The target was a bacterial protein of the Trm112 family. Its site combined a helical stretch bearing exposed hydrophobic side chains with neighbouring loops of mixed nonpolar and charged residues.

Target sequence: MGNQAPISEDLLNILRCPVGVHDKTKGDDPGRLRLVNNLWLVCDDSGYKYPIRDGIPVLLPEEGQKWKDVPESELPSVLPPESN

Starting binder, a nanobody (VHH): QWQLVESGGGLVQAGGSLRLSCTASGFTIIDKLLGWYRQTAGNEREWVAFISEYGRTAYADSVKGRFTISRDNAKNTVYLQMNSLKPEDTAVYYCAAYDLYGERGTEYWGQGTPVTVSS

Computed backbone of the complex, before any changes:
Amino acid sequence: MGNQAPISEDLLNILRCPVGVHDKTKGDDPGRLRLVNNLWLVCDDSGYKYPIRDGIPVLLPEEGQKWKDVPESELPSVLPPESN
Amino acid sequence: QWQLVESGGGLVQAGGSLRLSCTASGFTIIDKLLGWYRQTAGNEREWVAFISEYGRTAYADSVKGRFTISRDNAKNTVYLQMNSLKPEDTAVYYCAAYDLYGERGTEYWGQGTPVTVSS
Repeated sequence: MGNQAPISEDLLNILRCPVGVHDKTKGDDPGRLRLVNNLWLVCDDSGYKYPIRDGIPVLLPEEGQKWKDVPESELPSVLPPESN
Repeated sequence: QWQLVESGGGLVQAGGSLRLSCTASGFTIIDKLLGWYRQTAGNEREWVAFISEYGRTAYADSVKGRFTISRDNAKNTVYLQMNSLKPEDTAVYYCAAYDLYGERGTEYWGQGTPVTVSS
């Protein structure tokens, strides 16, 4: 997995938000992720957003919560430094 | 110390079947995204199949309908059932595991098992 290519549609279709996947109020298949700007995975069920770093999704709940209240249109176009 | 060990490769005639196994030690696969890749000499590794920790699967177009990935978390093992094999499936097959739920993504790779499909 390199930093030049986004994740594939096939991989995107099987990944799930670690928070949203448990929300039974959101239907039969909660926690689906959308690819935004080739940098972000956005879960509409939880509001969590996760960066893709060097082609590897960072599906850490703490990272997703950090961006929950940031509107999708305001997500950075350059990834911020990794959290310590 | 972690390890992924593939087995089940070999020589098979076109139209035949093989079942590859990959067993992890030193970590558990239950919370991992698992995959199979293959590589021919002089080329980059080609993705073959994924299975998520929730059991969802995806396949490369070249193998859809012929290959099936599965996992047995109790045996810490991922499988690739390869049916209707073609000479173009000849490659070294690698299993991989991905921890996507930590602070950094972690990739675990096996050593590979060769598969040769004769015409």

Residues are numbered sequentially along each chain, without an antibody numbering scheme. All structures and binding effects here were computed, and none was measured.

At the start, the binder's CDR2 and nearby residues lay against target D10, L11, I14, R16, V21 and D29. CDR3 met target M1, P18, I56, L59, L60 and E82.

The first design made the CDR3 substitution E103R, replacing a glutamate that rested on target L60. Its predicted affinity, set against the starting binder, came out ahead. The arginine only brushed target R53, V58, L60, E82 and S83, so the gain may have come from reversing a negative charge near the acidic E82. E103R was carried forward.

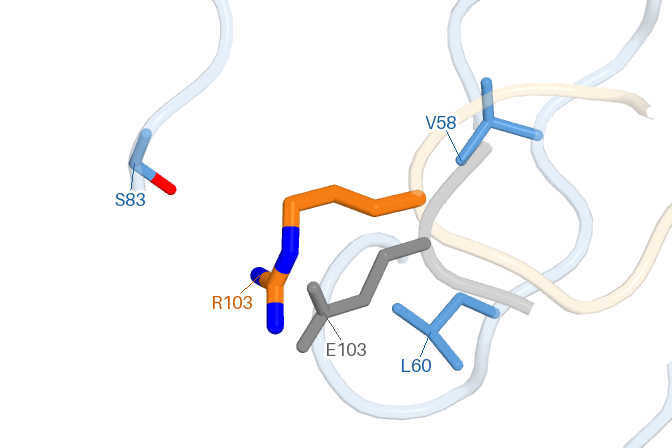
E103R beside target V58, L60 and S83, with the old side chain in gray, the new one in orange and target residues in blue. Each close-up shows one of several predicted models, with close polar atoms joined by dashes; only those that persist from model to model count as bonds in the text.

In CDR2, S52K replaced a serine that grazed target I14. The modelling suggested that this left affinity far lower than in the best design so far. No reliable bound arrangement emerged, so the lysine's contacts were unknown. A long, charged side chain may not have fitted beside the nonpolar isoleucine.

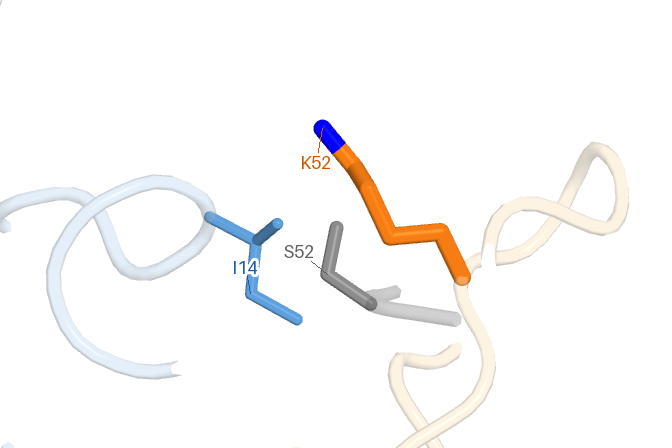
S52K with target I14.

E107R reversed the charge of a CDR3 glutamate that lay against target I56. Predicted binding persisted essentially unchanged. The arginine touched I56 only lightly, while binder R103 gained contact with target N84. Neither charge seemed preferred at position 107, and the glutamate stayed.

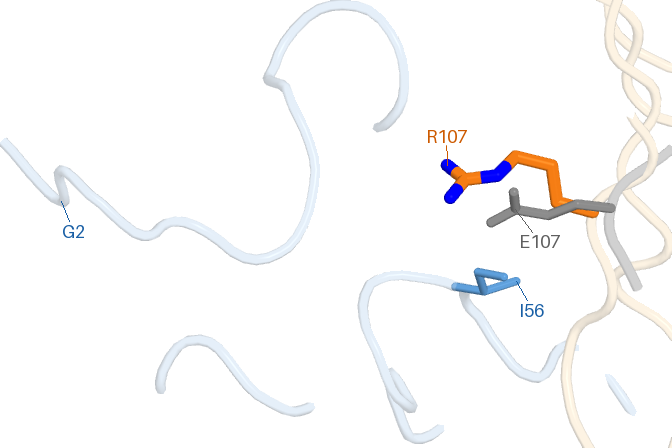
E107R with target G2 and I56.

R56L+G105Q altered two binder loops. In CDR2, R56 had leaned on target I14 and the like-charged R16 while forming a salt bridge with target D29; in CDR3, G105 had just reached target I56. In the model, the pair made the binder no more or less sticky toward the target. The leucine kept the contacts with I14 and R16, shedding both the salt bridge and the charge repulsion, and the glutamine settled against I56. These changes may have offset one another, and neither substitution was kept.

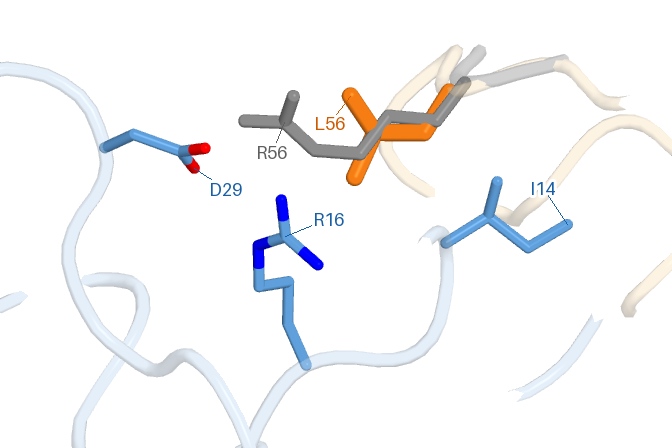
R56L with target I14, R16 and D29.

S52N+Y98F changed the serine at the edge of target I14 and a CDR3 tyrosine that had no stable target contact in the best design so far. The pair was predicted to make a far inferior binder. The asparagine lay against I14 and hydrogen-bonded to its backbone, while the phenylalanine found no lasting partner. Nearby, binder L33 traded target L11 for I14, binder R56 shifted its packing from target R16 to D29, and binder F50 took over from binder A58 against target D10. This rearrangement may have cost more than the hydrogen bond returned, though the two substitutions' shares could not be separated.

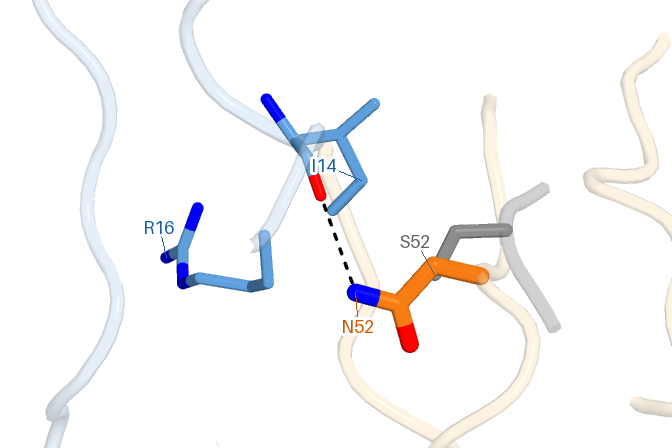
S52N with target I14 and R16.

S52N+G102S paired the same CDR2 substitution with one at a CDR3 glycine that skimmed target V58. Computed affinity came out behind that of the best design so far. The asparagine again hydrogen-bonded to the backbone of target I14, and the new serine lightly touched target V58 and L60. Both designs containing S52N had lost ground, which cast suspicion on it, although it was never tried alone.

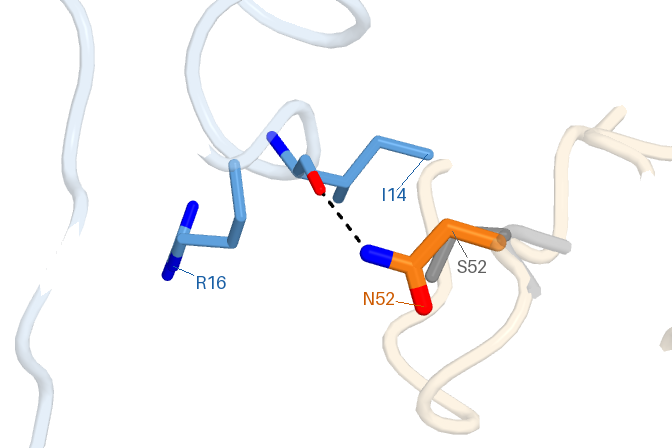
S52N, from the pair with G102S, beside target I14 and R16.

Y54S+Y101A removed two aromatic rings from the binder. Y54 in CDR2 had covered target R16 and V21, and Y101 in CDR3 had covered target P18 and L59. The prediction left affinity far lower, and the binder could not be placed with confidence. Such small side chains probably could not replace the rings' broad contact surfaces, but which loss mattered more was unresolved.

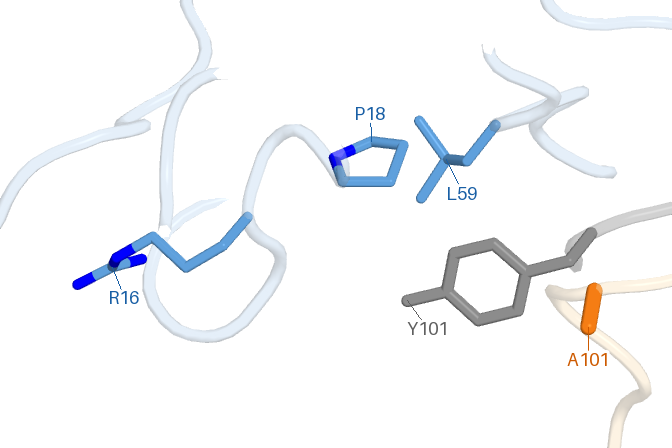
Y101A laid onto the earlier design's pose, with target R16, P18 and L59.

K32L replaced a CDR1 lysine that had no persistent contact with the target. Modelled binding deteriorated. The leucine did not engage the target either, and binder E107 lost its packing against target I56. The contacts offered no direct explanation, though an effect on loop shape was possible.

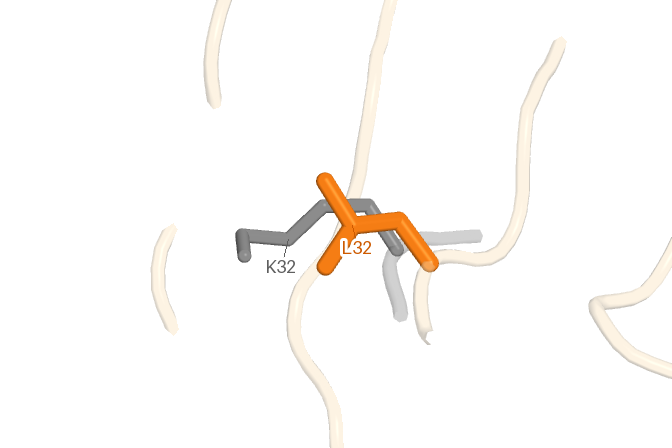
K32L, with no target residue close enough to be drawn.

R56N changed only the CDR2 arginine that lay along target I14 and R16 and paired with target D29. In the model, it rendered the binder less sticky toward the target. The asparagine retained just the contact with I14. The earlier leucine had also given up the salt bridge but had stayed against R16, so nonpolar bulk may have mattered here. That comparison was tentative, because G105Q had accompanied the leucine.

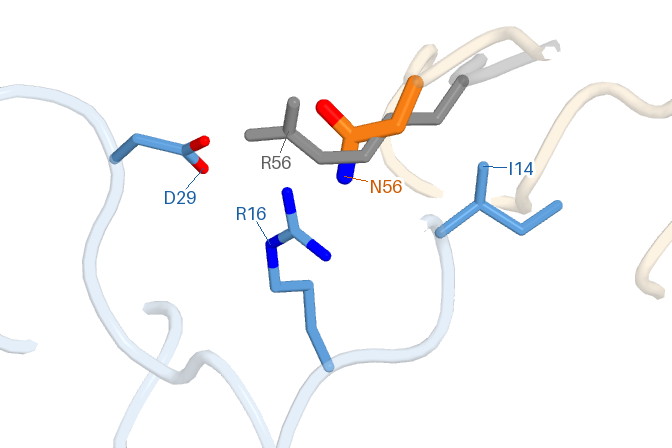
R56N with target I14, R16 and D29.

Y101H put a smaller ring in place of the CDR3 tyrosine that rested on target P18 and L59. For binding the target, it was predicted to be superior to the best design so far. The histidine gave up that packing and formed a hydrogen bond to the backbone of L59. Binder L100 had paired backbone to backbone with the same residue from the start, so the new bond plausibly reinforced an existing anchor. Y101H was carried forward alongside E103R.

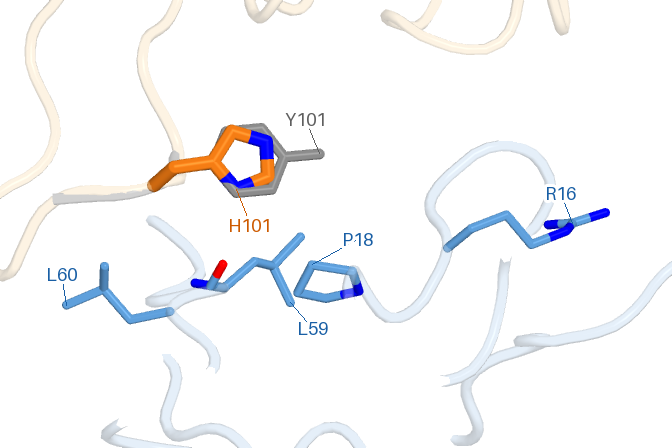
Y101H with target R16, P18, L59 and L60.

Y54K+R56Y exchanged the aromatic and basic characters of two CDR2 positions. The tyrosine had touched target R16 and V21, and the arginine target I14, R16 and D29. Predicted affinity came out far behind that of the best design so far, with no dependable model of the complex. Placing a lysine near target R16 while removing the salt bridge to D29 could have been unfavorable, but neither substitution was tested separately.

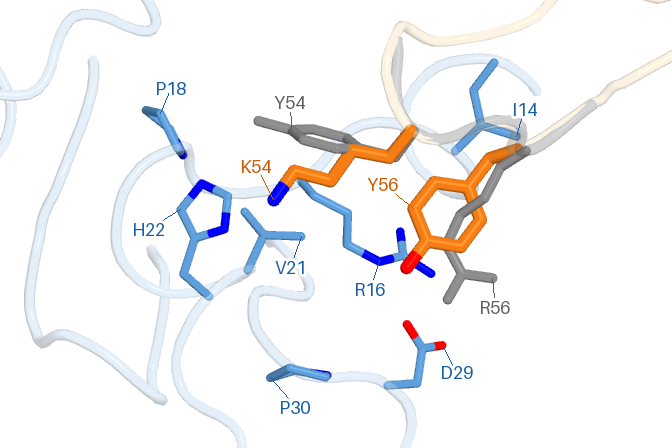
Y54K+R56Y laid onto the earlier design's pose, with target residues including I14, R16, V21 and D29.

H101N+R103S replaced the CDR3 histidine bonded to the backbone of target L59 and the arginine that by then lay against target L60 and E82. The calculation indicated much lower affinity and gave no trustworthy placement of the binder. The shorter side chains may have failed to reach their partners, and the positive charge near E82 was gone. Either substitution, or both, could have been responsible.

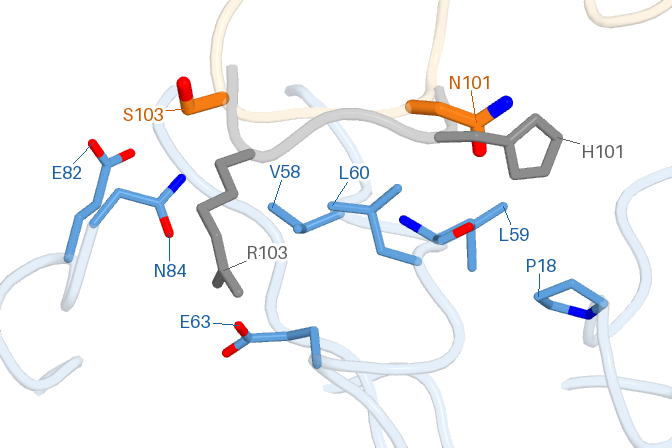
H101N+R103S with target residues including L59, L60, E63 and E82.

S52L introduced a hydrophobic side chain at the CDR2 serine that lightly touched target I14. Predicted binding deteriorated sharply, and no convincing bound structure was found. Leucine would ordinarily suit an isoleucine neighbour, yet it fared much as lysine had. Lack of room was therefore a likelier explanation than charge, and it also fitted the asparagine designs.

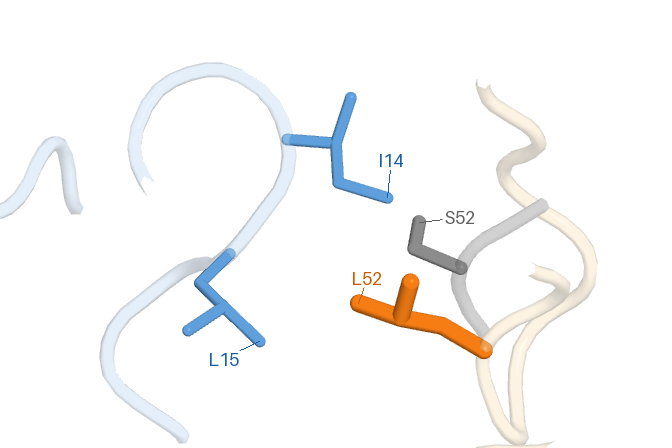
S52L with target I14 and L15.

H101L replaced the binder histidine that hydrogen-bonded to the backbone of target L59. The modelled binder became less sticky toward the target. The leucine sat against L59, but its side chain could not form the hydrogen bond. Since tyrosine had also offered packing and been outdone by histidine, a well-placed polar bond seemed more valuable here than nonpolar contact.

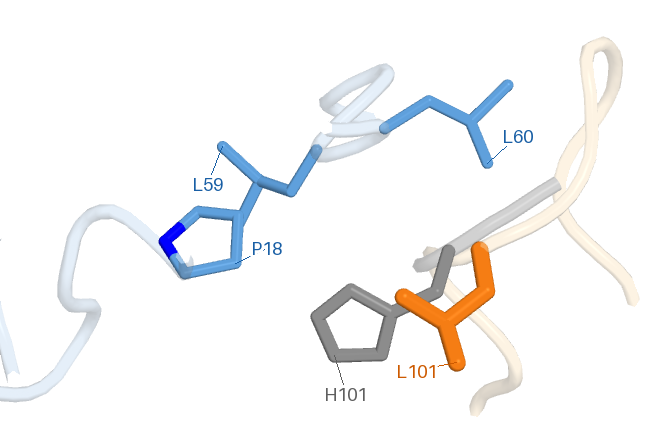
H101L with target P18, L59 and L60.

D31N neutralized a CDR1 aspartate that made no sustained contact with the target. In predicted binding, the variant was on par with the best design so far. The asparagine likewise stayed out of the interface. A salt bridge appeared between binder R103 and target E62 without any evident benefit, and the substitution was not kept.

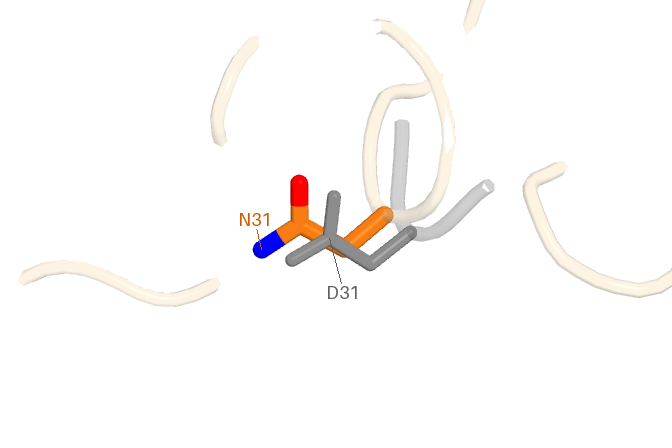
D31N, with no target residue close enough to be drawn.

R104L replaced a CDR3 arginine that had formed a salt bridge with target E82 in the starting complex but had no stable partner in the best design so far. Its computed affinity came out behind. The leucine also lacked a lasting contact, so direct interactions did not explain the loss. The arginine's charge may have helped at a distance, near acidic target residues.

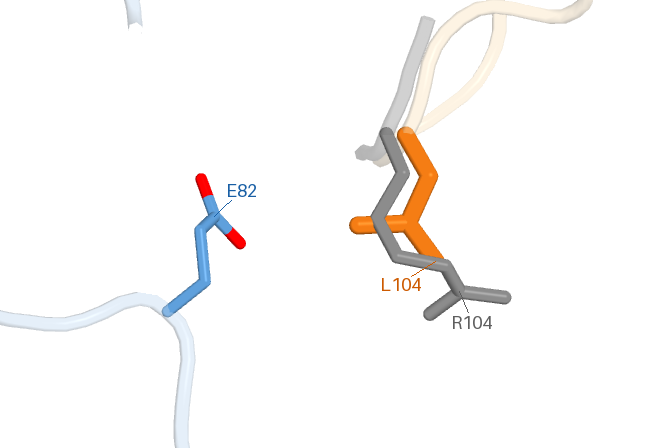
R104L with target E82.

G102A+T106R changed a CDR3 glycine that grazed target V58 and L60 and a nearby threonine with no consistent target contact. The prediction left affinity higher than in the best design so far. The alanine kept the same light contacts, the new arginine brushed target I56, and binder R104 came to rest against target E82. Alanine may have stiffened the loop, or the added positive charge may have helped, but neither effect was isolated. Both substitutions were kept.

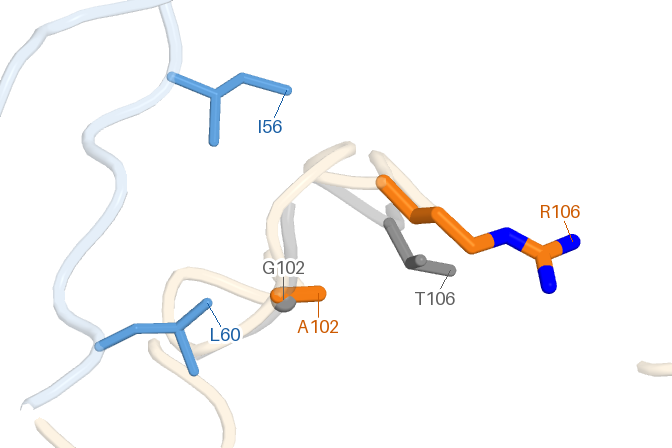
G102A+T106R with target I56 and L60.

The best design overall was Y101H+G102A+E103R+T106R, with every retained substitution in CDR3. It was predicted to bind far better than the starting nanobody, and its interface was modelled with confidence.

Final sequence: QWQLVESGGGLVQAGGSLRLSCTASGFTIIDKLLGWYRQTAGNEREWVAFISEYGRTAYADSVKGRFTISRDNAKNTVYLQMNSLKPEDTAVYYCAAYDLHARRGREYWGQGTPVTVSS

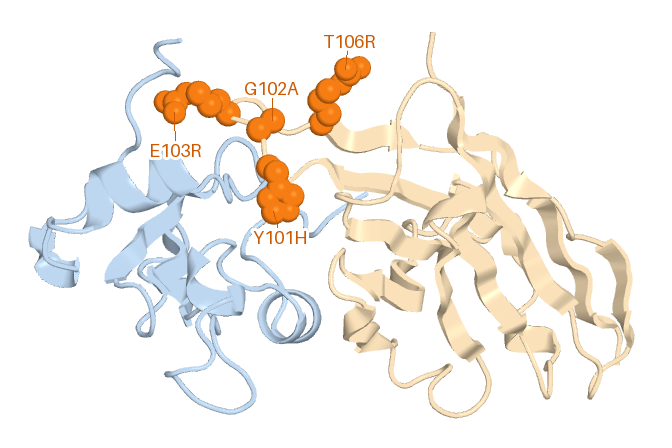
The whole final complex, with the target in pale blue, the binder in pale orange and the side chains that differ from the start as orange spheres.

Around the target's helical stretch, the predictions favored keeping the original binder surface. Binder L33, W47, F50 and A58 together covered target D10, L11 and I14, though none of them was varied. Binder Y54 supplied a ring against target R16 and V21, and both paired designs that removed it fared very poorly. Binder position 56 appeared to need a side chain able to lie along target I14 and R16, with arginine also reaching target D29. At binder position 52, the small serine was preferred to every larger residue tried.

Along the target's loops, the predictions favored hydrogen bonds to the backbone of target L59, made by the backbone of binder L100 and by histidine at binder position 101. They also favored a positively charged CDR3. Binder R103 ended up against target L60, with salt bridges to target E63 and E82, arginine was preferred to leucine at binder position 104, and binder A102 and R106 helped as a pair. Positive charge did not help everywhere, since it brought no gain at binder position 107. The binder changes that the predictions disfavored were enlarging S52, shortening R56 to asparagine, replacing K32, H101 or R104 with leucine, and trimming positions 54 and 101, or 101 and 103, together.